Shaping a nanobody against the hydrogenase maturation factor HypA

The nanobody covers a patch of HypA, from Pseudomonadota, where a helix lies beside a stretch of strand. Valine, alanine and leucine side chains make much of this surface nonpolar, while glutamine, arginine, glutamate and exposed backbone offer hydrogen bonds.

Target sequence: MHELSVARALLRQVERVARTHGVDAASGVVRRVNLRIGALSGIEPDLLARAFPEVARGSLAQGAVLSIEVVPVRVRCDDCGAESAVAANHLVCPVCASAHTHLVAGDELLLVSLDLEKANDV

Starting nanobody: DVQLVESGGGLVQAGGSLRVSCAASGRTDSINAMGWFRQAPGKEREFVAAIDLLFDSTYYADSVKGRFTISRDSAKNTVYLQMNSLKPEDTAVYYCAAITTFQIGGFRREEYYDYWGQGTQVTVSS

All structures and binding outcomes here are computational estimates, and none has been measured. Residues are numbered sequentially along each chain, without an antibody numbering scheme. Every swap is in the binder, and each candidate is built on the current lead, initially the starting nanobody.

1. The first candidate carries p.Thr101Gln/p.Arg108Tyr in CDR3, the third binding loop, where neither original residue holds a steady contact with HypA. It comes out ahead in the prediction and becomes the current lead. Gln101 only grazes target Gln13 and Leu110, whereas Tyr108 lies against target Leu103, Val104 and Asp107 and hydrogen-bonds to the aspartate. A ring with a hydroxyl plausibly suits this mixed patch, although the swaps are not tested separately.

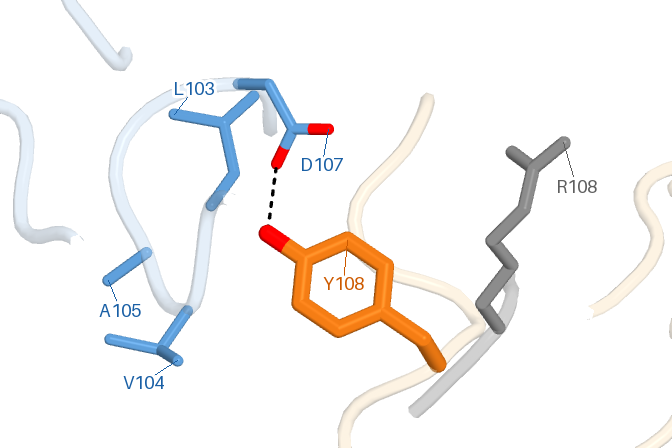
The p.Arg108Tyr swap, with the old side chain gray, the new one orange, and target Leu103, Val104, Ala105 and Asp107 blue. Each close-up shows one of several predicted models, with close polar atoms joined by dashes; a bond that most other predictions lack is treated as absent in the text.

2. The swap p.Phe102Ile replaces a CDR3 residue that nestles among target Ala9, Leu10, Gln13, Leu109 and Leu111 and shares a backbone hydrogen bond with Leu111. The predicted effect is strongly negative, so Phe102 stays. No reliable binding pose emerges, which suggests that the shorter, branched isoleucine cannot fill the space between helix and strand.

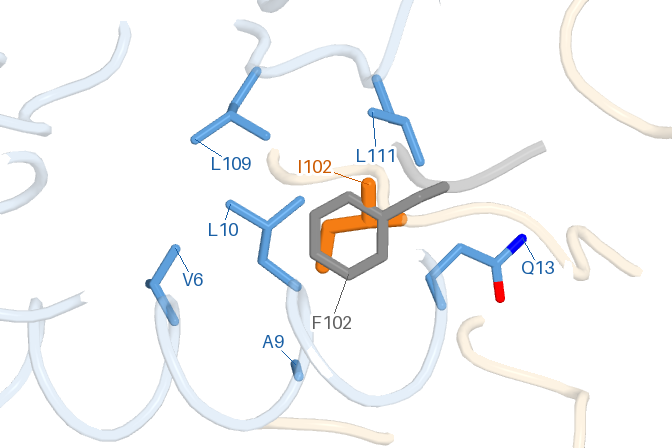
The p.Phe102Ile swap among target Ala9, Leu10, Gln13, Leu109 and Leu111.

3. In p.Phe55Arg/p.Gly106Leu, the outgoing CDR2 phenylalanine rests on target Val6 and Ala9, and the CDR3 glycine brushes target Asp107 and Glu108. This candidate underperforms badly in silico and is dropped. It cannot be placed with confidence; a charge against the nonpolar helix face or crowding in the loop could be responsible.

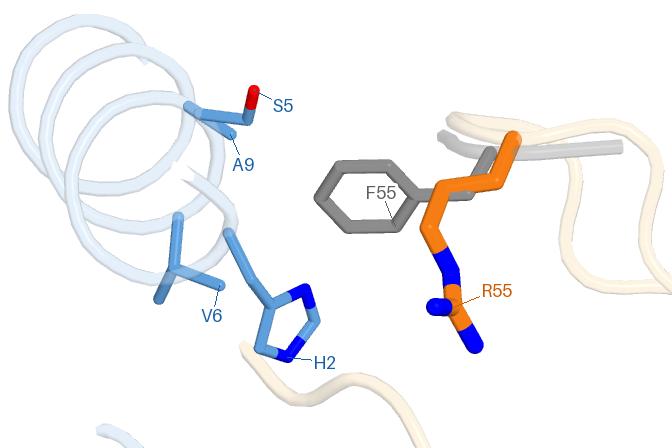
The p.Phe55Arg swap, laid onto the earlier design's pose, near target Ser5, Val6 and Ala9.

4. Next comes p.Ile104Val/p.Arg109Trp in CDR3. Ile104 touches target Val6 and Ile43 and pairs with the backbone of target Leu109; Arg109 contacts target Ala105, hydrogen-bonds to the target's Val104 backbone and forms a salt bridge with target Glu108. The candidate comes out far behind in the prediction and is discarded. Both hydrogen bonds survive, but the valine now leans on target Leu109 and the tryptophan on target Val104. Lost nonpolar reach, the missing salt bridge or both may explain the decline.

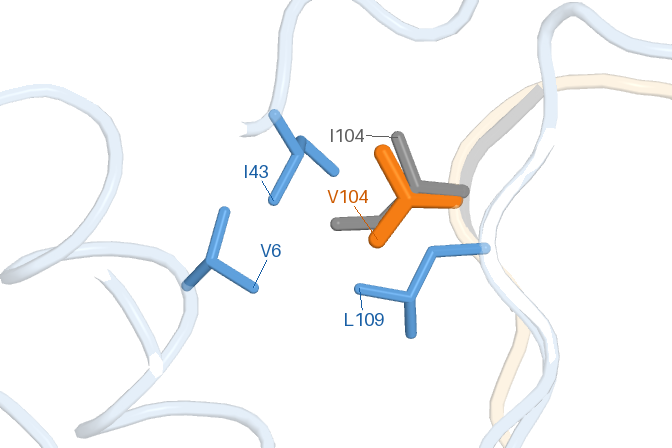
The p.Ile104Val swap beside target Val6, Ile43 and Leu109.

5. With p.Tyr112Phe, CDR3 loses the hydroxyl of a tyrosine that hydrogen-bonds to target Glu108 and lies against it and target Leu110. The prediction is about level, and the current lead stands. Phe112 keeps the Leu110 contact, while binder Asn32 loses its hydrogen bond to target Gln13. Neither lost bond appears essential.

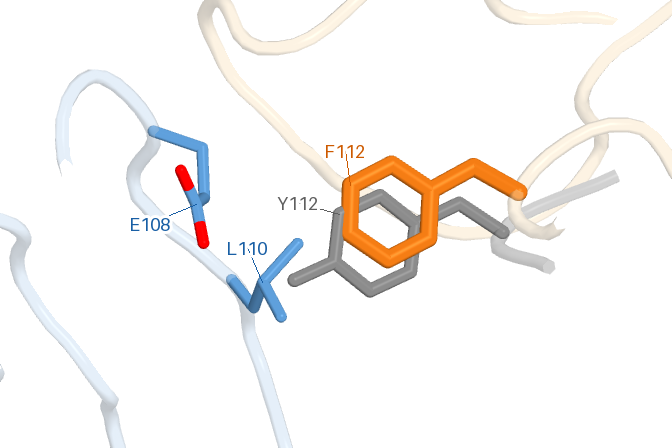
The p.Tyr112Phe swap with target Glu108 and Leu110.

6. The pair p.Gly105Leu/p.Tyr112Pro alters that same tyrosine and a CDR3 glycine that skims target Asp107 and Glu108. Its predicted effect is sharply negative, and neither swap is kept. Without a trustworthy pose the cause is uncertain, but removing glycine and introducing proline both restrict the shapes a backbone can take.

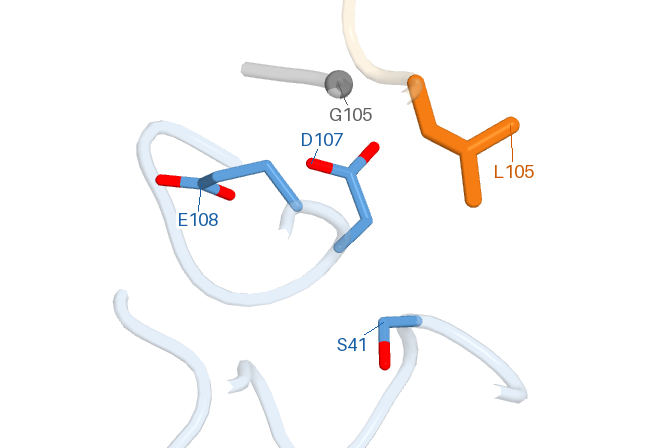
The p.Gly105Leu swap near target Ser41, Asp107 and Glu108.

7. Candidate p.Ile104Trp/p.Tyr108His changes the isoleucine on target Val6 and Ile43 and the tyrosine on target Leu103, Val104 and Asp107. It greatly underperforms the current lead in silico and is set aside. Trp104 retains the isoleucine's contacts, reaches target His2 and hydrogen-bonds to the backbone of target Ser41. His108 makes only a hydrogen bond to the backbone of target Leu103. Added contacts evidently guarantee nothing: the tryptophan may be too bulky, or the tyrosine's packing may be missed.

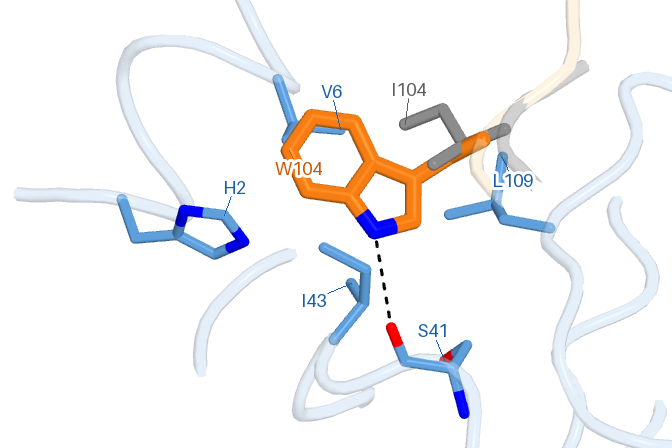
The p.Ile104Trp swap among target His2, Val6, Ser41, Ile43 and Leu109.

8. Both phenylalanines facing the target helix change in p.Phe55Trp/p.Phe102Ile: one rests on target Val6 and Ala9, and the other spans helix and strand. The result falls far behind in the prediction, leaving the current lead in place. No dependable pose is found. Because p.Phe102Ile alone has a similar effect, this says little about Trp55.

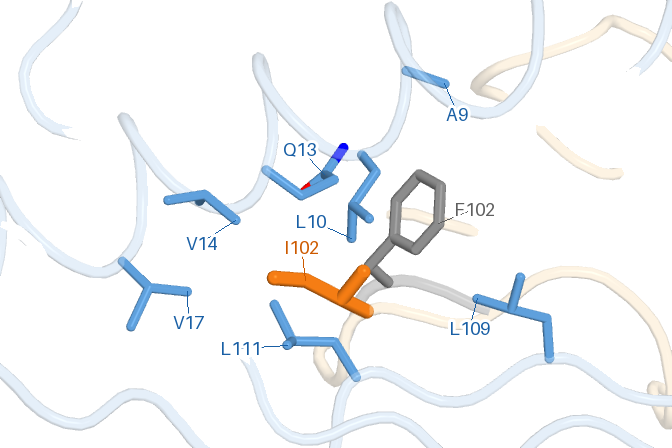
The p.Phe102Ile swap with target Ala9, Leu10, Gln13, Val14, Val17, Leu109 and Leu111.

9. In p.Ile99Thr/p.Tyr112Phe, a CDR3 isoleucine with no steady target contact changes along with the tyrosine on target Glu108 and Leu110. This candidate outperforms the current lead in silico and replaces it. Thr99 also makes no steady contact, and Phe112 rests on target Glu108. Since p.Tyr112Phe alone is neutral, the gain seems to need Thr99, by itself or in combination. The contacts do not explain why.

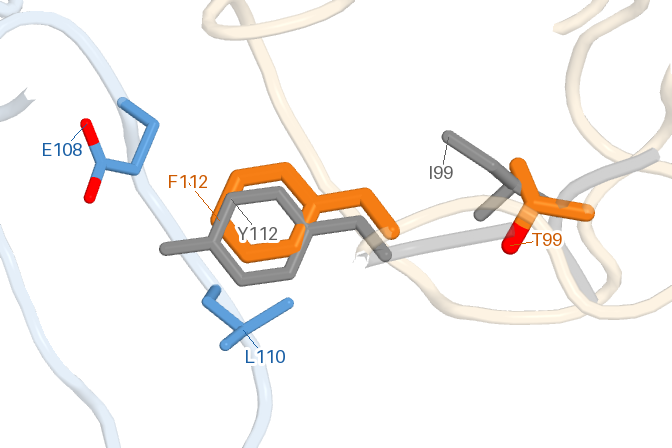
The p.Ile99Thr/p.Tyr112Phe swaps with target Glu108 and Leu110.

10. The swaps p.Gln103Tyr/p.Gly105Lys replace a CDR3 glutamine lying on target Leu110 and the glycine beside target Asp107 and Glu108. The predicted effect is negative, so both are left out. Tyr103 still touches target Leu110, and Lys105 contacts target Ser41 and hydrogen-bonds to its backbone. Target Val104 now meets binder Arg109 instead of Tyr108, hinting at an unfavorable rearrangement of the loop.

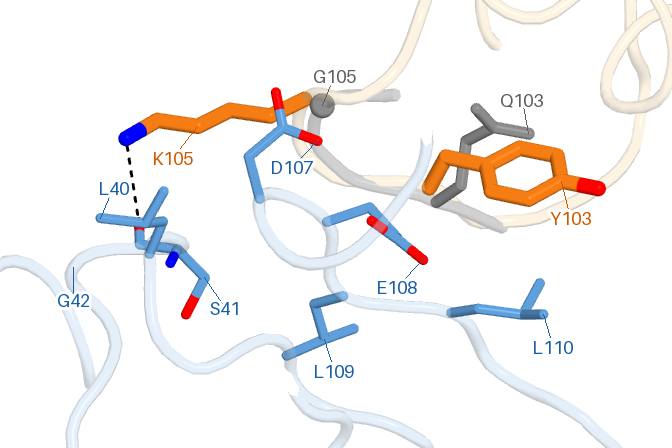
The p.Gln103Tyr/p.Gly105Lys swaps near target Ser41, Asp107, Glu108 and Leu110.

11. Candidate p.Ser30Asn/p.Tyr108Val alters a CDR1 serine that just reaches target Arg16 and the tyrosine covering target Leu103, Val104 and Asp107. It comes out behind in the prediction and is not retained. Asn30 hydrogen-bonds to target Arg16, but Val108 has no lasting contact. The new bond probably cannot repay the loss of the ring.

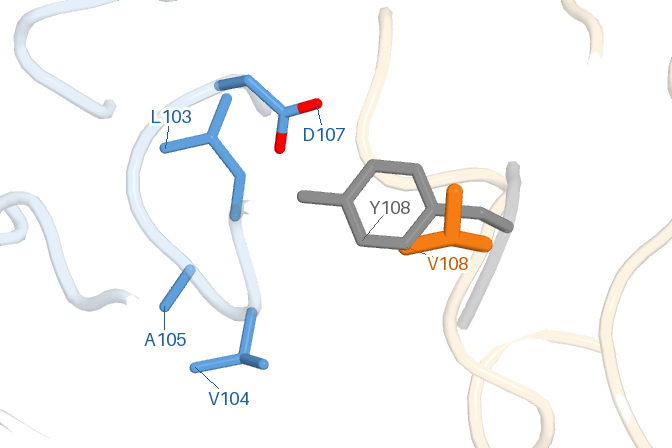
The p.Tyr108Val swap with target Leu103, Val104, Ala105 and Asp107.

12. On its own, p.Gln103Leu replaces the glutamine resting on target Leu110. The predicted effect is positive, making this the current lead. The new leucine lies against target Glu108. It may suit the nonpolar stem of that glutamate, although so small a contact change leaves the reason uncertain.

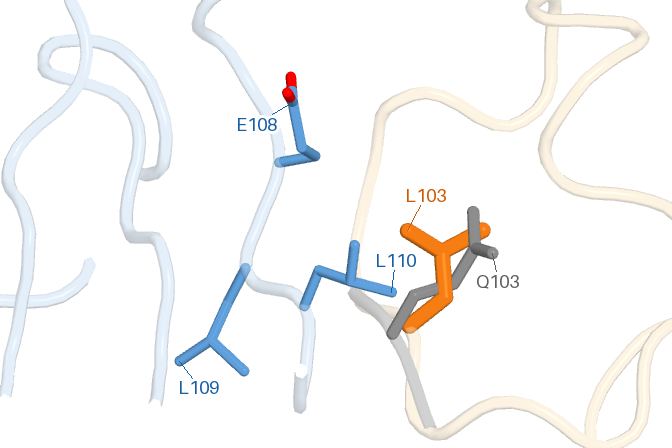
The p.Gln103Leu swap beside target Glu108, Leu109 and Leu110.

13. The pair p.Phe102Trp/p.Arg109Met enlarges the ring between helix and strand and removes the arginine that touches target Ala105 and pairs with target Glu108. It underperforms by a wide margin in silico and is dropped. The pose shifts: Trp102 keeps target Gln13 and Leu111 but trades Ala9, Leu10 and Leu109 for Val17, His21 and Val112. Met109 lies along target Leu103, Val104, Ala105 and Asp107, with no salt bridge. Binder Asn32 and Thr100 lose their hydrogen bonds to target Gln13, and binder Glu44 approaches the like-charged target Asp78. Either swap could drive this displacement.

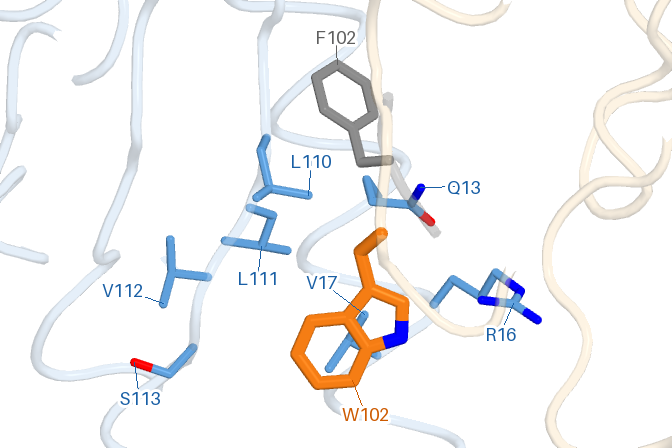
The p.Phe102Trp swap near target Gln13, Val17, Leu111 and Val112.

14. In p.Gly105Arg/p.Gly106Tyr, both glycines skirting target Asp107 and Glu108 gain large side chains. The candidate comes out far behind in the prediction, and the glycines stay. No convincing pose results, perhaps because the loop needs compactness or flexibility here.

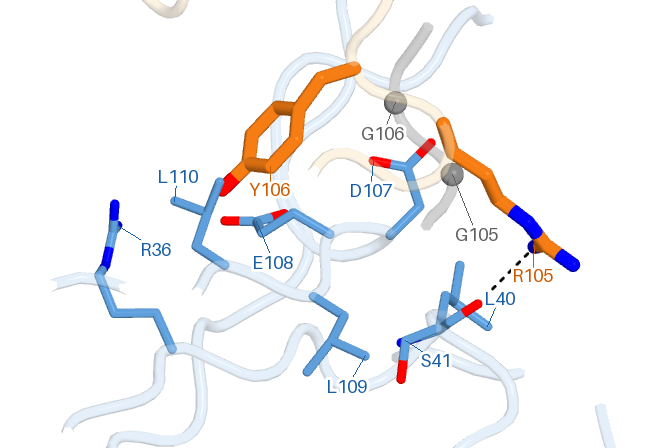
The p.Gly105Arg/p.Gly106Tyr swaps near target Ser41, Asp107 and Glu108.

15. The swap p.Gly105Met changes only the first of these glycines, which lightly touches target Asp107 and Glu108. Its predicted effect is strongly negative, so the current lead holds. Met105 reaches target Ser41, Ile43 and Leu109 and pairs with that leucine's backbone, while binder Tyr108 loses target Leu103. Glycine may permit a loop shape that larger residues disturb, consistent with every candidate altered here.

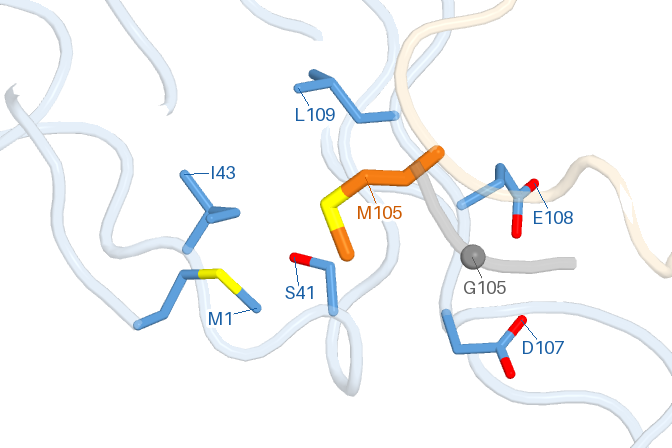
The p.Gly105Met swap among target Ser41, Ile43, Asp107, Glu108 and Leu109.

The best design is candidate 12, carrying p.Ile99Thr/p.Thr101Gln/p.Gln103Leu/p.Arg108Tyr/p.Tyr112Phe. It far outperforms the starting nanobody in silico, and its interface is confidently predicted.

Final sequence: DVQLVESGGGLVQAGGSLRVSCAASGRTDSINAMGWFRQAPGKEREFVAAIDLLFDSTYYADSVKGRFTISRDSAKNTVYLQMNSLKPEDTAVYYCAATTQFLIGGFYREEFYDYWGQGTQVTVSS

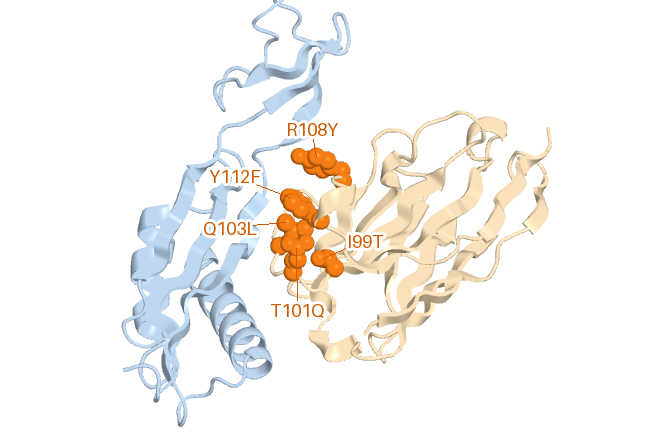
The final complex, with HypA pale blue, the nanobody pale orange and the side chains that differ from the start as orange spheres.

The predictions favor a binder whose CDR3 pairs with the backbone of target Leu109 and Leu111 while setting well-sized nonpolar side chains against the helix. Binder Phe102 has the clearest support, accompanied by Ile104 on target Val6 and Ile43 and by Phe55 on the helix. Along the strand, they favor Tyr108 hydrogen-bonded to target Asp107 and a positive Arg109 opposite target Glu108, although evidence for these last four binder positions comes only from paired swaps. Leucine is preferred to glutamine at binder position 103, and Thr99 is favored alongside Phe112, where a hydroxyl appears dispensable.

The changes to avoid, on these predictions, are resizing binder Phe102 or Ile104, placing charge at position 55, giving up Tyr108 or Arg109, and adding bulk at Gly105 or Gly106. Extra contacts seem to count for little when they disturb the existing fit.